Student: A helical phenylalanine on the target sits among side chains from both antibody chains. The target is the DNA/RNA-binding protein Alba-like domain-containing protein from Picocystis salinarum.

Target sequence: MALANDEAAKAGSNRIQVSNTKKPLFFYVNLSKKFLQAHDEVELSALGMAISSVVTVAEILKNQGYAVEKKIETSTVEVDGEMKNKPKQKAKLVIILGKSDKFDELMAAKDEETTK

Starting antibody Fv: VH: EVQLVESGAEVKKPGSSVKVSCKASGGTFRNSLITWVRQAPGQGLEWVGGFDTIKGTANYAQKFQGRVTITADESTSTAYMELTSLTSEDTAVYYCARINYYLDLSFYPWGQGTLVTVSS VL: DIQLTQSPSSLSASVGDRVTITCQASQDIDSYLNWYQQKPGKAPNLLIYDASKLATGVPSRFRGSGSGTDFTFTISSLQPEDIATYYCQQLVEFPFTFGQGTRLEIK

A model of the two together, with the target as the first chain:
């Protein structure tokens, strides 16, 4: 059955793992807007020290009026440590955001600025 | 409208340090990425580093790693760039600039530049 | 680090000409590219952000296009005040590197 391609593509295409390294926060904010436009939802996730970045990205989108919070999940996951035989536990945060009522209006206003 | 005002020109000897300031007038550095860019005489633009005031962390270009420190003081709306172990190759105009995470990039203010001259 | 290569390094054109400058990135930068104008003794001035969006107050004769690795900056009808050096900059990841610049002169 190839039925799952639309569901898997939508879910798989809308996931962002936020890292605490080379990308500026506005990179993740903009990518979230693209995923909201394409998929109606965006899933933001992070481990350990990058969790504060996920929270910040989500709050920026909510305060700009683009997104509403749908779900927050916390967990502890095992990851490879410095040595492979010494697994390390890290906190994980997942935030699912959906389009706000103003999303399409705000995105249209942004596009109108470009053409002027 | 935010304006970025930098400290005055500096003349330094090799081996010394310089600290350039950048003050936001009519605004703040809150929720911002503050960047520093330099330009040697007759040369192009070179990114030095930046400070994310939300994360409280800096990122530096590799050639400056270990010699540069970029900080911000939100209470005075002032950012700083300190460069140590100066050589004549550090002679340049140093610009600050600010990206605000809540505003789009349609307005991206830059300071007027600070000339740092390193000579013996 | 992401390297940006501008072409040409310099050019001369007449008032009214169409001017085209290209910027090629060493890897995919999506649309995270700015174009700046810099006049002698002045700070760079943002013209184009996000590859194609006009900055506030910038005349419509300036245009940007492209995505991925190949970007184009165009002045549709060159004016005398457009004498400057033009730079591209990527903002997809640190360090936010610049192209080497393109010096534009009027014939």
């Amino acid at each position: 059955m190839a039925l799952a391609n639309d569901e898997a593509a939508k879910a798989g295409s809308n996931r962002i793992q936020v890292s605490n390294t080379k990308k500026p926060l506005f990179f993740y904010v903009n990518l979230s807007k693209k995923f909201l436009q394409a998929h109606d939802e965006v899933e933001l996730s992070a481990l350990g020290m990058a969790i504060s970045s996920v929270v910040t990205v989500a709050e920026i989108l909510k305060n700009q009026g683009y997104a509403v919070e749908k779900k927050i999940e916390t967990s502890t996951v095992e990851v490879d440590g410095e040595m492979k035989n010494k697994p390390k536990q890290k906190a994980k945060l997942v935030i699912i955001l959906g389009k706000s009522d103003k999303f399409d209006e705000l995105m249209a206003a942004k596009d109108e600025e470009t053409t002027k | 409208e935010v304006q970025l005002v930098e400290s005055g020109a500096e003349v330094k000897k090799p081996g010394s340090s310089v600290k350039v300031s950048c003050k936001a007038s009519g605004g703040t550095f809150r929720n911002s990425l503050i960047t520093w860019v330099r330009q040697a005489p007759g040369q192009g633009l070179e990114w030095v580093g930046g400070f994310d005031t939300i994360k409280g962390t800096a990122n530096y270009a590799q050639k400056f790693q270990g010699r540069v420190t970029i900080t911000a003081d939100e209470s005075t709306s002032t950012a700083y760039m300190e460069l140590t172990s100066l050589t004549s190759e550090d002679t340049a105009v140093y610009y600050c600039a600010r990206i605000n995470y809540y505003l789009d990039l349609s307005f991206y203010p830059w300071g007027q530049g600070t000339l740092v001259t390193v000579s013996s | 680090d992401i390297q940006l290569t501008q072409s040409p390094s310099s050019l001369s054109a007449s008032v009214g000409d169409r001017v085209t400058i290209t910027c090629q990135a060493s890897q995919d930068i999506d649309s995270y590219l700015n174009w700046y104008q810099q006049k002698p003794g002045k700070a760079p001035n943002l013209l184009i952000y996000d590859a194609s969006k006009l900055a506030t107050g910038v005349p419509s004769r300036f245009r940007g296009s492209g995505s991925g690795t190949d970007f184009t900056f165009t002045i549709s009808s060159l004016q005398p005040e457009d004498i400057a050096t033009y730079y591209c900059q990527q903002l997809v990841e640190f360090p936010f590197t610049f192209g080497q610049g393109t010096r534009l002169e009027i014939k």

What surrounds that phenylalanine?

Tutor: Numbering each chain sequentially, it is target F26, contacted by heavy-chain I99 and Y101 and light-chain Y32, L91 and F96. All structures and binding changes here are computed, not measured.

Student: In the first trial, does light-chain Y49->S/F94->Q make a better binder than this parent sequence?

Tutor: No, it is predicted to be far poorer. Q94 keeps the backbone hydrogen bond with target K22 but loses the ring's packing against K22 and P24. Framework position 49 loses a marginal contact with target E113, and the pose shifts. The missing F94 ring is a plausible cause, though neither substitution is isolated.

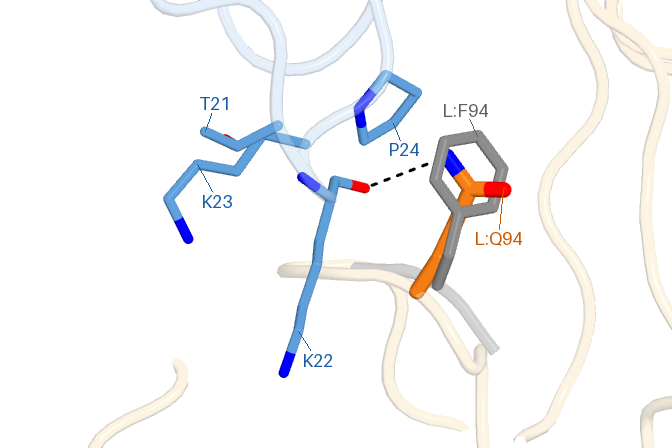
Light-chain F94->Q beside target K22 and P24, with the old side chain gray, the new orange and target residues blue. Dashes in these pictures mark polar contacts in a single prediction; some don't hold up in repeat predictions, and the text doesn't count them.

Student: What happens to affinity with heavy-chain I54->P/light-chain L54->P?

Tutor: Predicted affinity holds steady. The heavy-chain proline still meets target T56 and gives up L25, which heavy-chain D52 picks up. The light-chain position has no stable contact either way. The parent sequence stays, as with every tie.

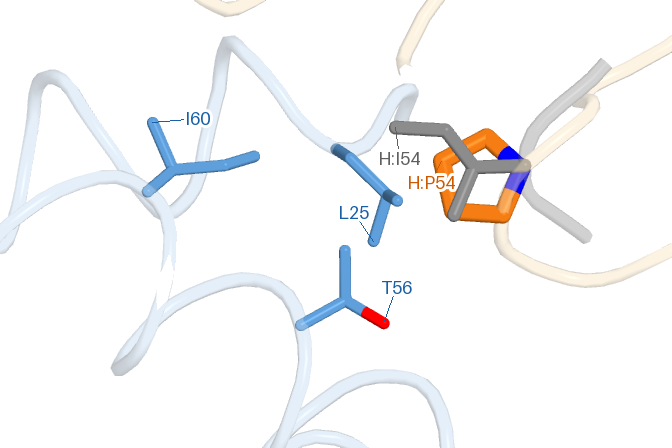
Heavy-chain I54->P beside target L25, T56 and I60.

Student: Is binding preserved with heavy-chain L33->F/Y101->K?

Tutor: No, predicted binding is greatly reduced. Y101 in CDR-H3 covers target L25, F26 and I60, whereas lysine keeps only L25. Position 33 loses its faint touch on F26, the pose moves, and heavy-chain Y102 leaves target N63.

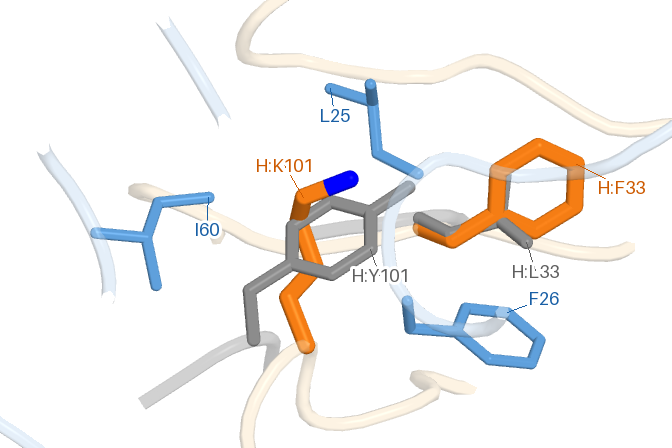
Heavy-chain L33->F/Y101->K beside target L25, F26 and I60.

Student: Is light-chain S52->N/F96->Y beneficial?

Tutor: No, it is predicted to be strongly detrimental. In the parent sequence, S52 grazes target T114 and F96 rests on target P24 and F26. The variant cannot be placed reliably, so a poorly accommodated tyrosine hydroxyl is only a guess.

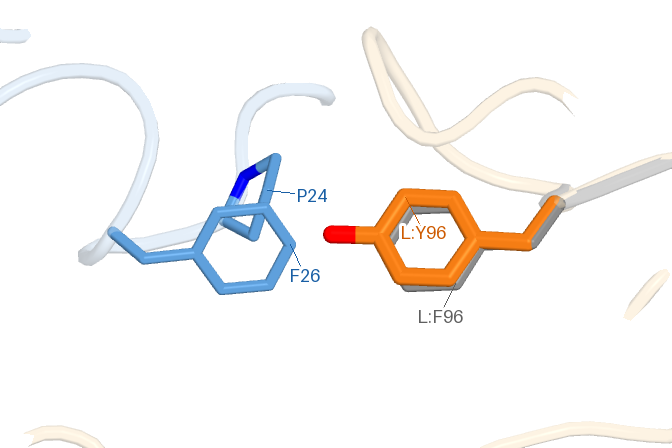
Light-chain F96->Y beside target P24 and F26.

Student: Does heavy-chain K55->S/light-chain V92->W make a better binder?

Tutor: No, it is predicted to be on par. Serine loses lysine's hydrogen bond to target N20 and its packing on L25. Tryptophan keeps target F27 and adds a backbone hydrogen bond to K23. The effects may cancel, or both may be small.

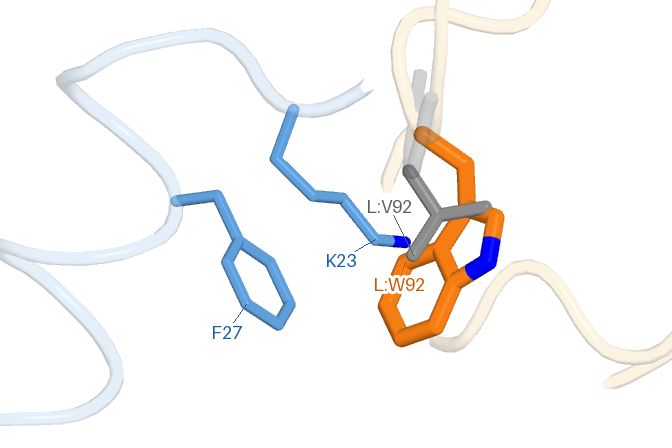
Light-chain V92->W beside target K23 and F27.

Student: How does affinity respond to heavy-chain K55->S/light-chain E93->Y?

Tutor: Computed affinity falls. Tyrosine trades glutamate's salt bridge with target K23 for packing on F27, while serine makes only glancing contacts. The pose shifts, and heavy-chain Y102 loses target I60 and N63. The broken charge pair may be responsible.

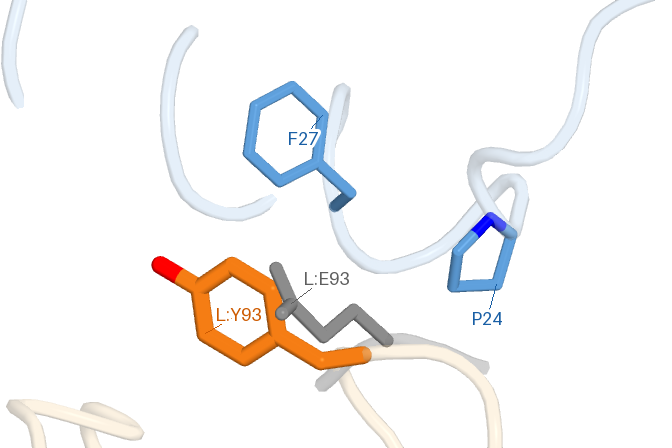
Light-chain E93->Y beside target P24 and F27.

Student: Is binding preserved with light-chain K53->R/V92->F?

Tutor: Preserved and improved, by prediction, so this becomes the parent sequence. F92 reaches target K23 as well as F27, which valine already touches. R53 packs against target K110 instead of T114, despite their like charges, and heavy-chain D104 no longer crowds the acidic target E113. Any of these could contribute.

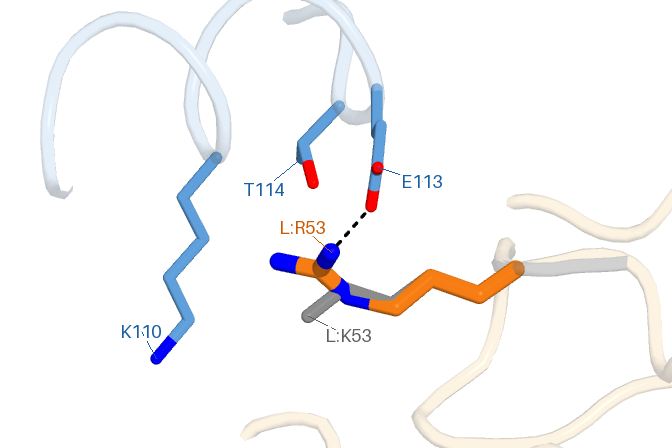
Light-chain K53->R beside target K110, E113 and T114.

Student: Does heavy-chain I54->L/light-chain L91->N benefit engagement?

Tutor: No, it is predicted to be inconsequential. Heavy-chain L54 touches target I60 in addition to T56, and N91 still meets F26. Elsewhere, hydrogen bonds to target Q64 and E113 appear, but heavy-chain I99 loses F26.

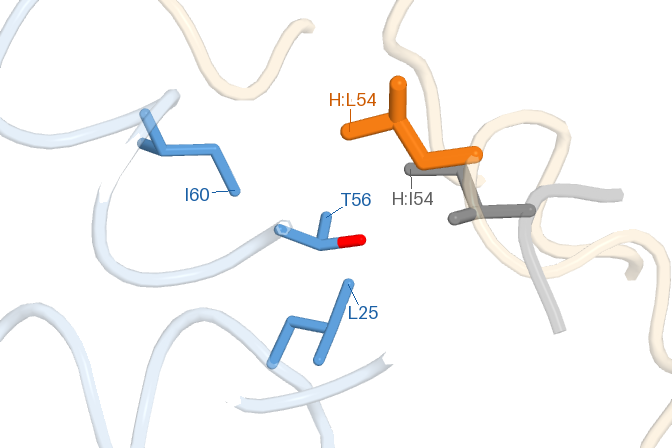
Heavy-chain I54->L beside target L25, T56 and I60.

Student: Is the heavy-chain K55->S/light-chain S52->G version a better binder?

Tutor: No, the predictions put it level with the parent sequence. Serine gives up target L25, and glycine skims target T114 much as before. Lysine apparently contributes little at position 55.

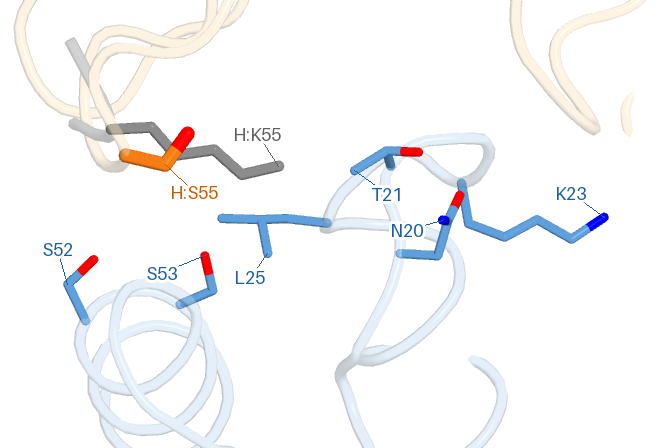
Heavy-chain K55->S beside target N20, L25 and S52.

Student: What does light-chain Y32->K/F92->Y do to affinity?

Tutor: Modelled affinity falls. Y32 lies against target F26 and F27 and hydrogen-bonds to N30, while lysine merely brushes N30. Y92 retains its predecessor's contacts, so the lost ring at 32 is the likelier cause.

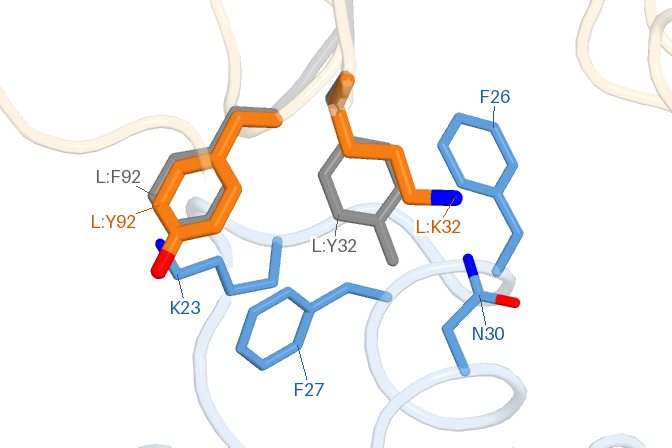
Light-chain Y32->K/F92->Y beside target K23, F26, F27 and N30.

Student: Does binding hold up with light-chain D30->Y/E93->Q?

Tutor: No, it is predicted to drop sharply. The salt bridges from D30 to target K34 and from E93 to target K23 both disappear, although glutamine hydrogen-bonds to K23. Light-chain Y32 also slips off target F26. Removing both acids probably suits this lysine-rich edge poorly.

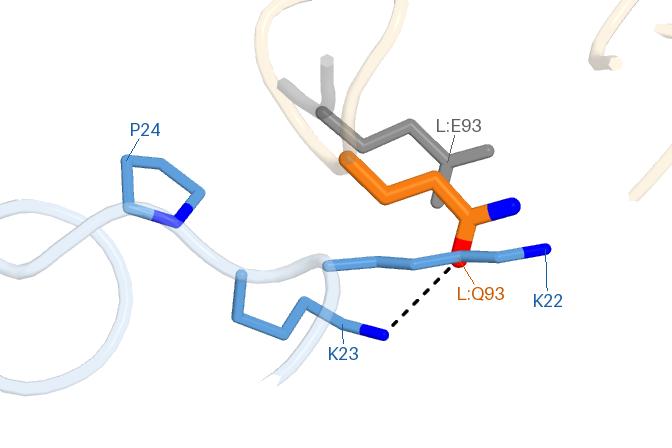
Light-chain E93->Q beside target K22, K23 and P24.

Student: Can heavy-chain Y101->K/light-chain S52->G be regarded as beneficial?

Tutor: No, it is predicted to be detrimental. Lysine meets target I60 in place of L25 and F26, and glycine has no stable contact. Since S52->G also appears in a tie, a charge on this hydrophobic patch is the likelier problem.

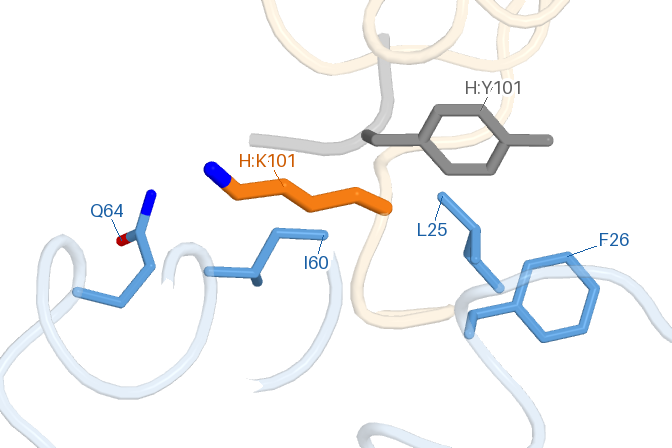
Heavy-chain Y101->K beside target L25, F26 and I60.

Student: Does light-chain L91->F/F96->W make a better binder?

Tutor: No, it is predicted to be far poorer than the parent sequence. F91 maintains contact with target F26, but W96 scarcely reaches target P24, where F96 packs. Light-chain Y32 also loses F26 and its hydrogen bond to target N30. The extra bulk may disturb a close fit.

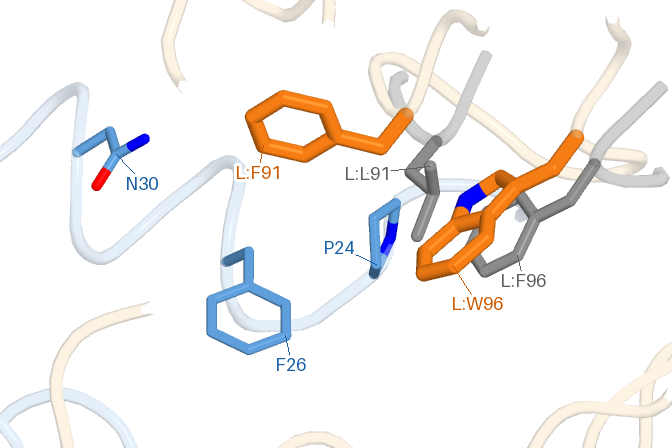
Light-chain L91->F/F96->W beside target P24, F26 and N30.

Student: What happens to affinity with heavy-chain I54->L/Y101->V?

Tutor: Predicted affinity holds steady. L54 keeps target T56, while valine gives up L25 and F26 and only grazes I60 and Q64. The contacts do not explain why that loss is tolerated.

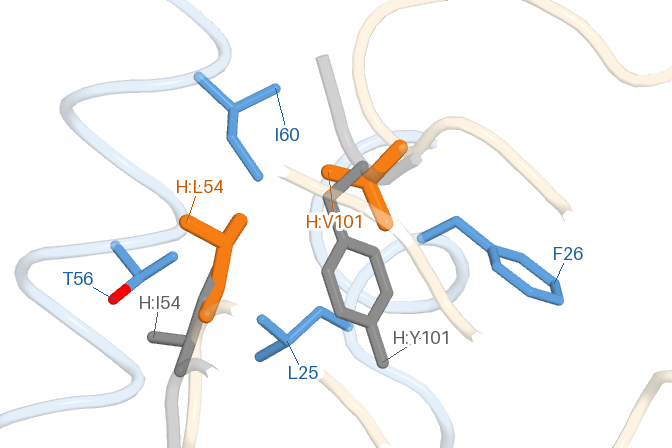
Heavy-chain I54->L/Y101->V beside target L25, F26, T56 and I60.

Student: Is binding preserved with heavy-chain I99->T/light-chain Y32->W?

Tutor: No, computed binding is greatly reduced. Both original residues press against target F26, but without a dependable pose for the variant, the cause remains open.

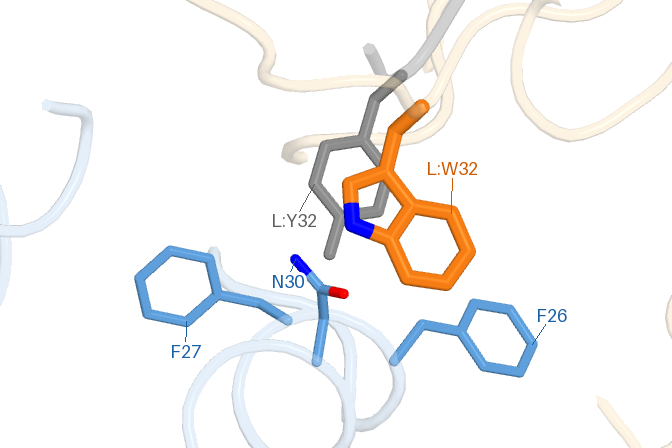
Light-chain Y32->W beside target F26, F27 and N30.

Student: Is heavy-chain I54->L/K55->L beneficial?

Tutor: Yes, it is predicted to be beneficial, and it becomes the parent sequence. L54 adds target I60, and L55 extends beyond target L25 to S52 and T56, although light-chain D30 loses its salt bridge. Since I54->L otherwise appears in ties, the hydrophobic packing of L55 may matter, though neither substitution is isolated.

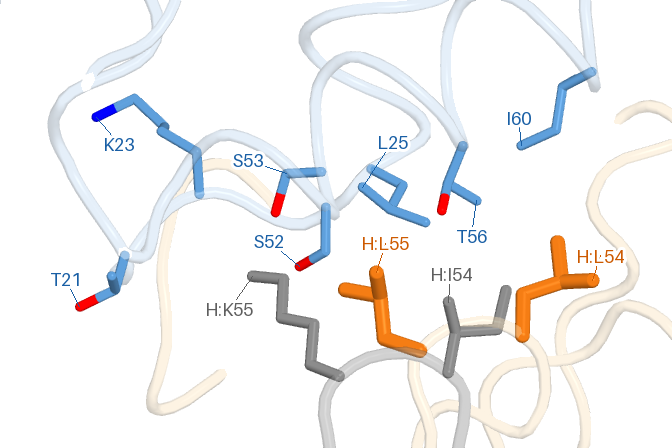
Heavy-chain I54->L/K55->L beside target L25, S52, T56 and I60.

Student: Which design is best overall?

Tutor: The one carrying heavy-chain I54->L/K55->L and light-chain K53->R/V92->F. It is predicted to bind better than the start, with a confidently modelled interface.

Final sequence: VH: EVQLVESGAEVKKPGSSVKVSCKASGGTFRNSLITWVRQAPGQGLEWVGGFDTLLGTANYAQKFQGRVTITADESTSTAYMELTSLTSEDTAVYYCARINYYLDLSFYPWGQGTLVTVSS VL: DIQLTQSPSSLSASVGDRVTITCQASQDIDSYLNWYQQKPGKAPNLLIYDASRLATGVPSRFRGSGSGTDFTFTISSLQPEDIATYYCQQLFEFPFTFGQGTRLEIK

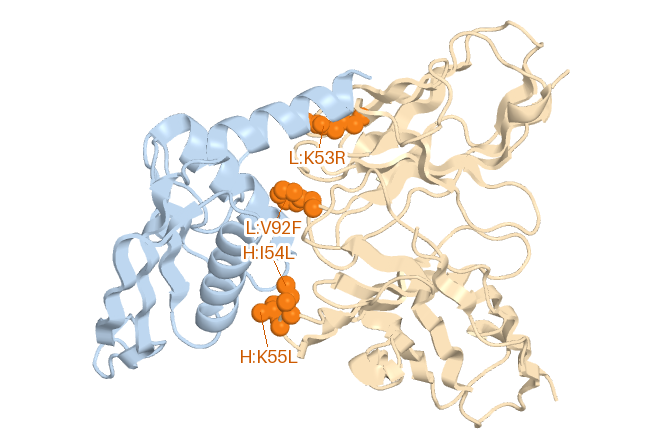
The final complex, with the target pale blue, the binder pale orange and changed side chains as orange spheres.

Student: What does this target want from a binder?

Tutor: The predictions favor a close hydrophobic fit around target P24, F26 and F27, using light-chain Y32, F92, F94 and F96 with heavy-chain I99. They favor leucines at heavy-chain 54 and 55 against target L25, T56 and I60, an uncharged residue at heavy-chain 101, and an acid at light-chain 93 facing target K23. They disfavor lysine at heavy-chain 101 or light-chain 32, larger side chains around target F26, and removing the light-chain acids at 30 and 93 together. Because every trial pairs substitutions, preferences at single positions remain inferences.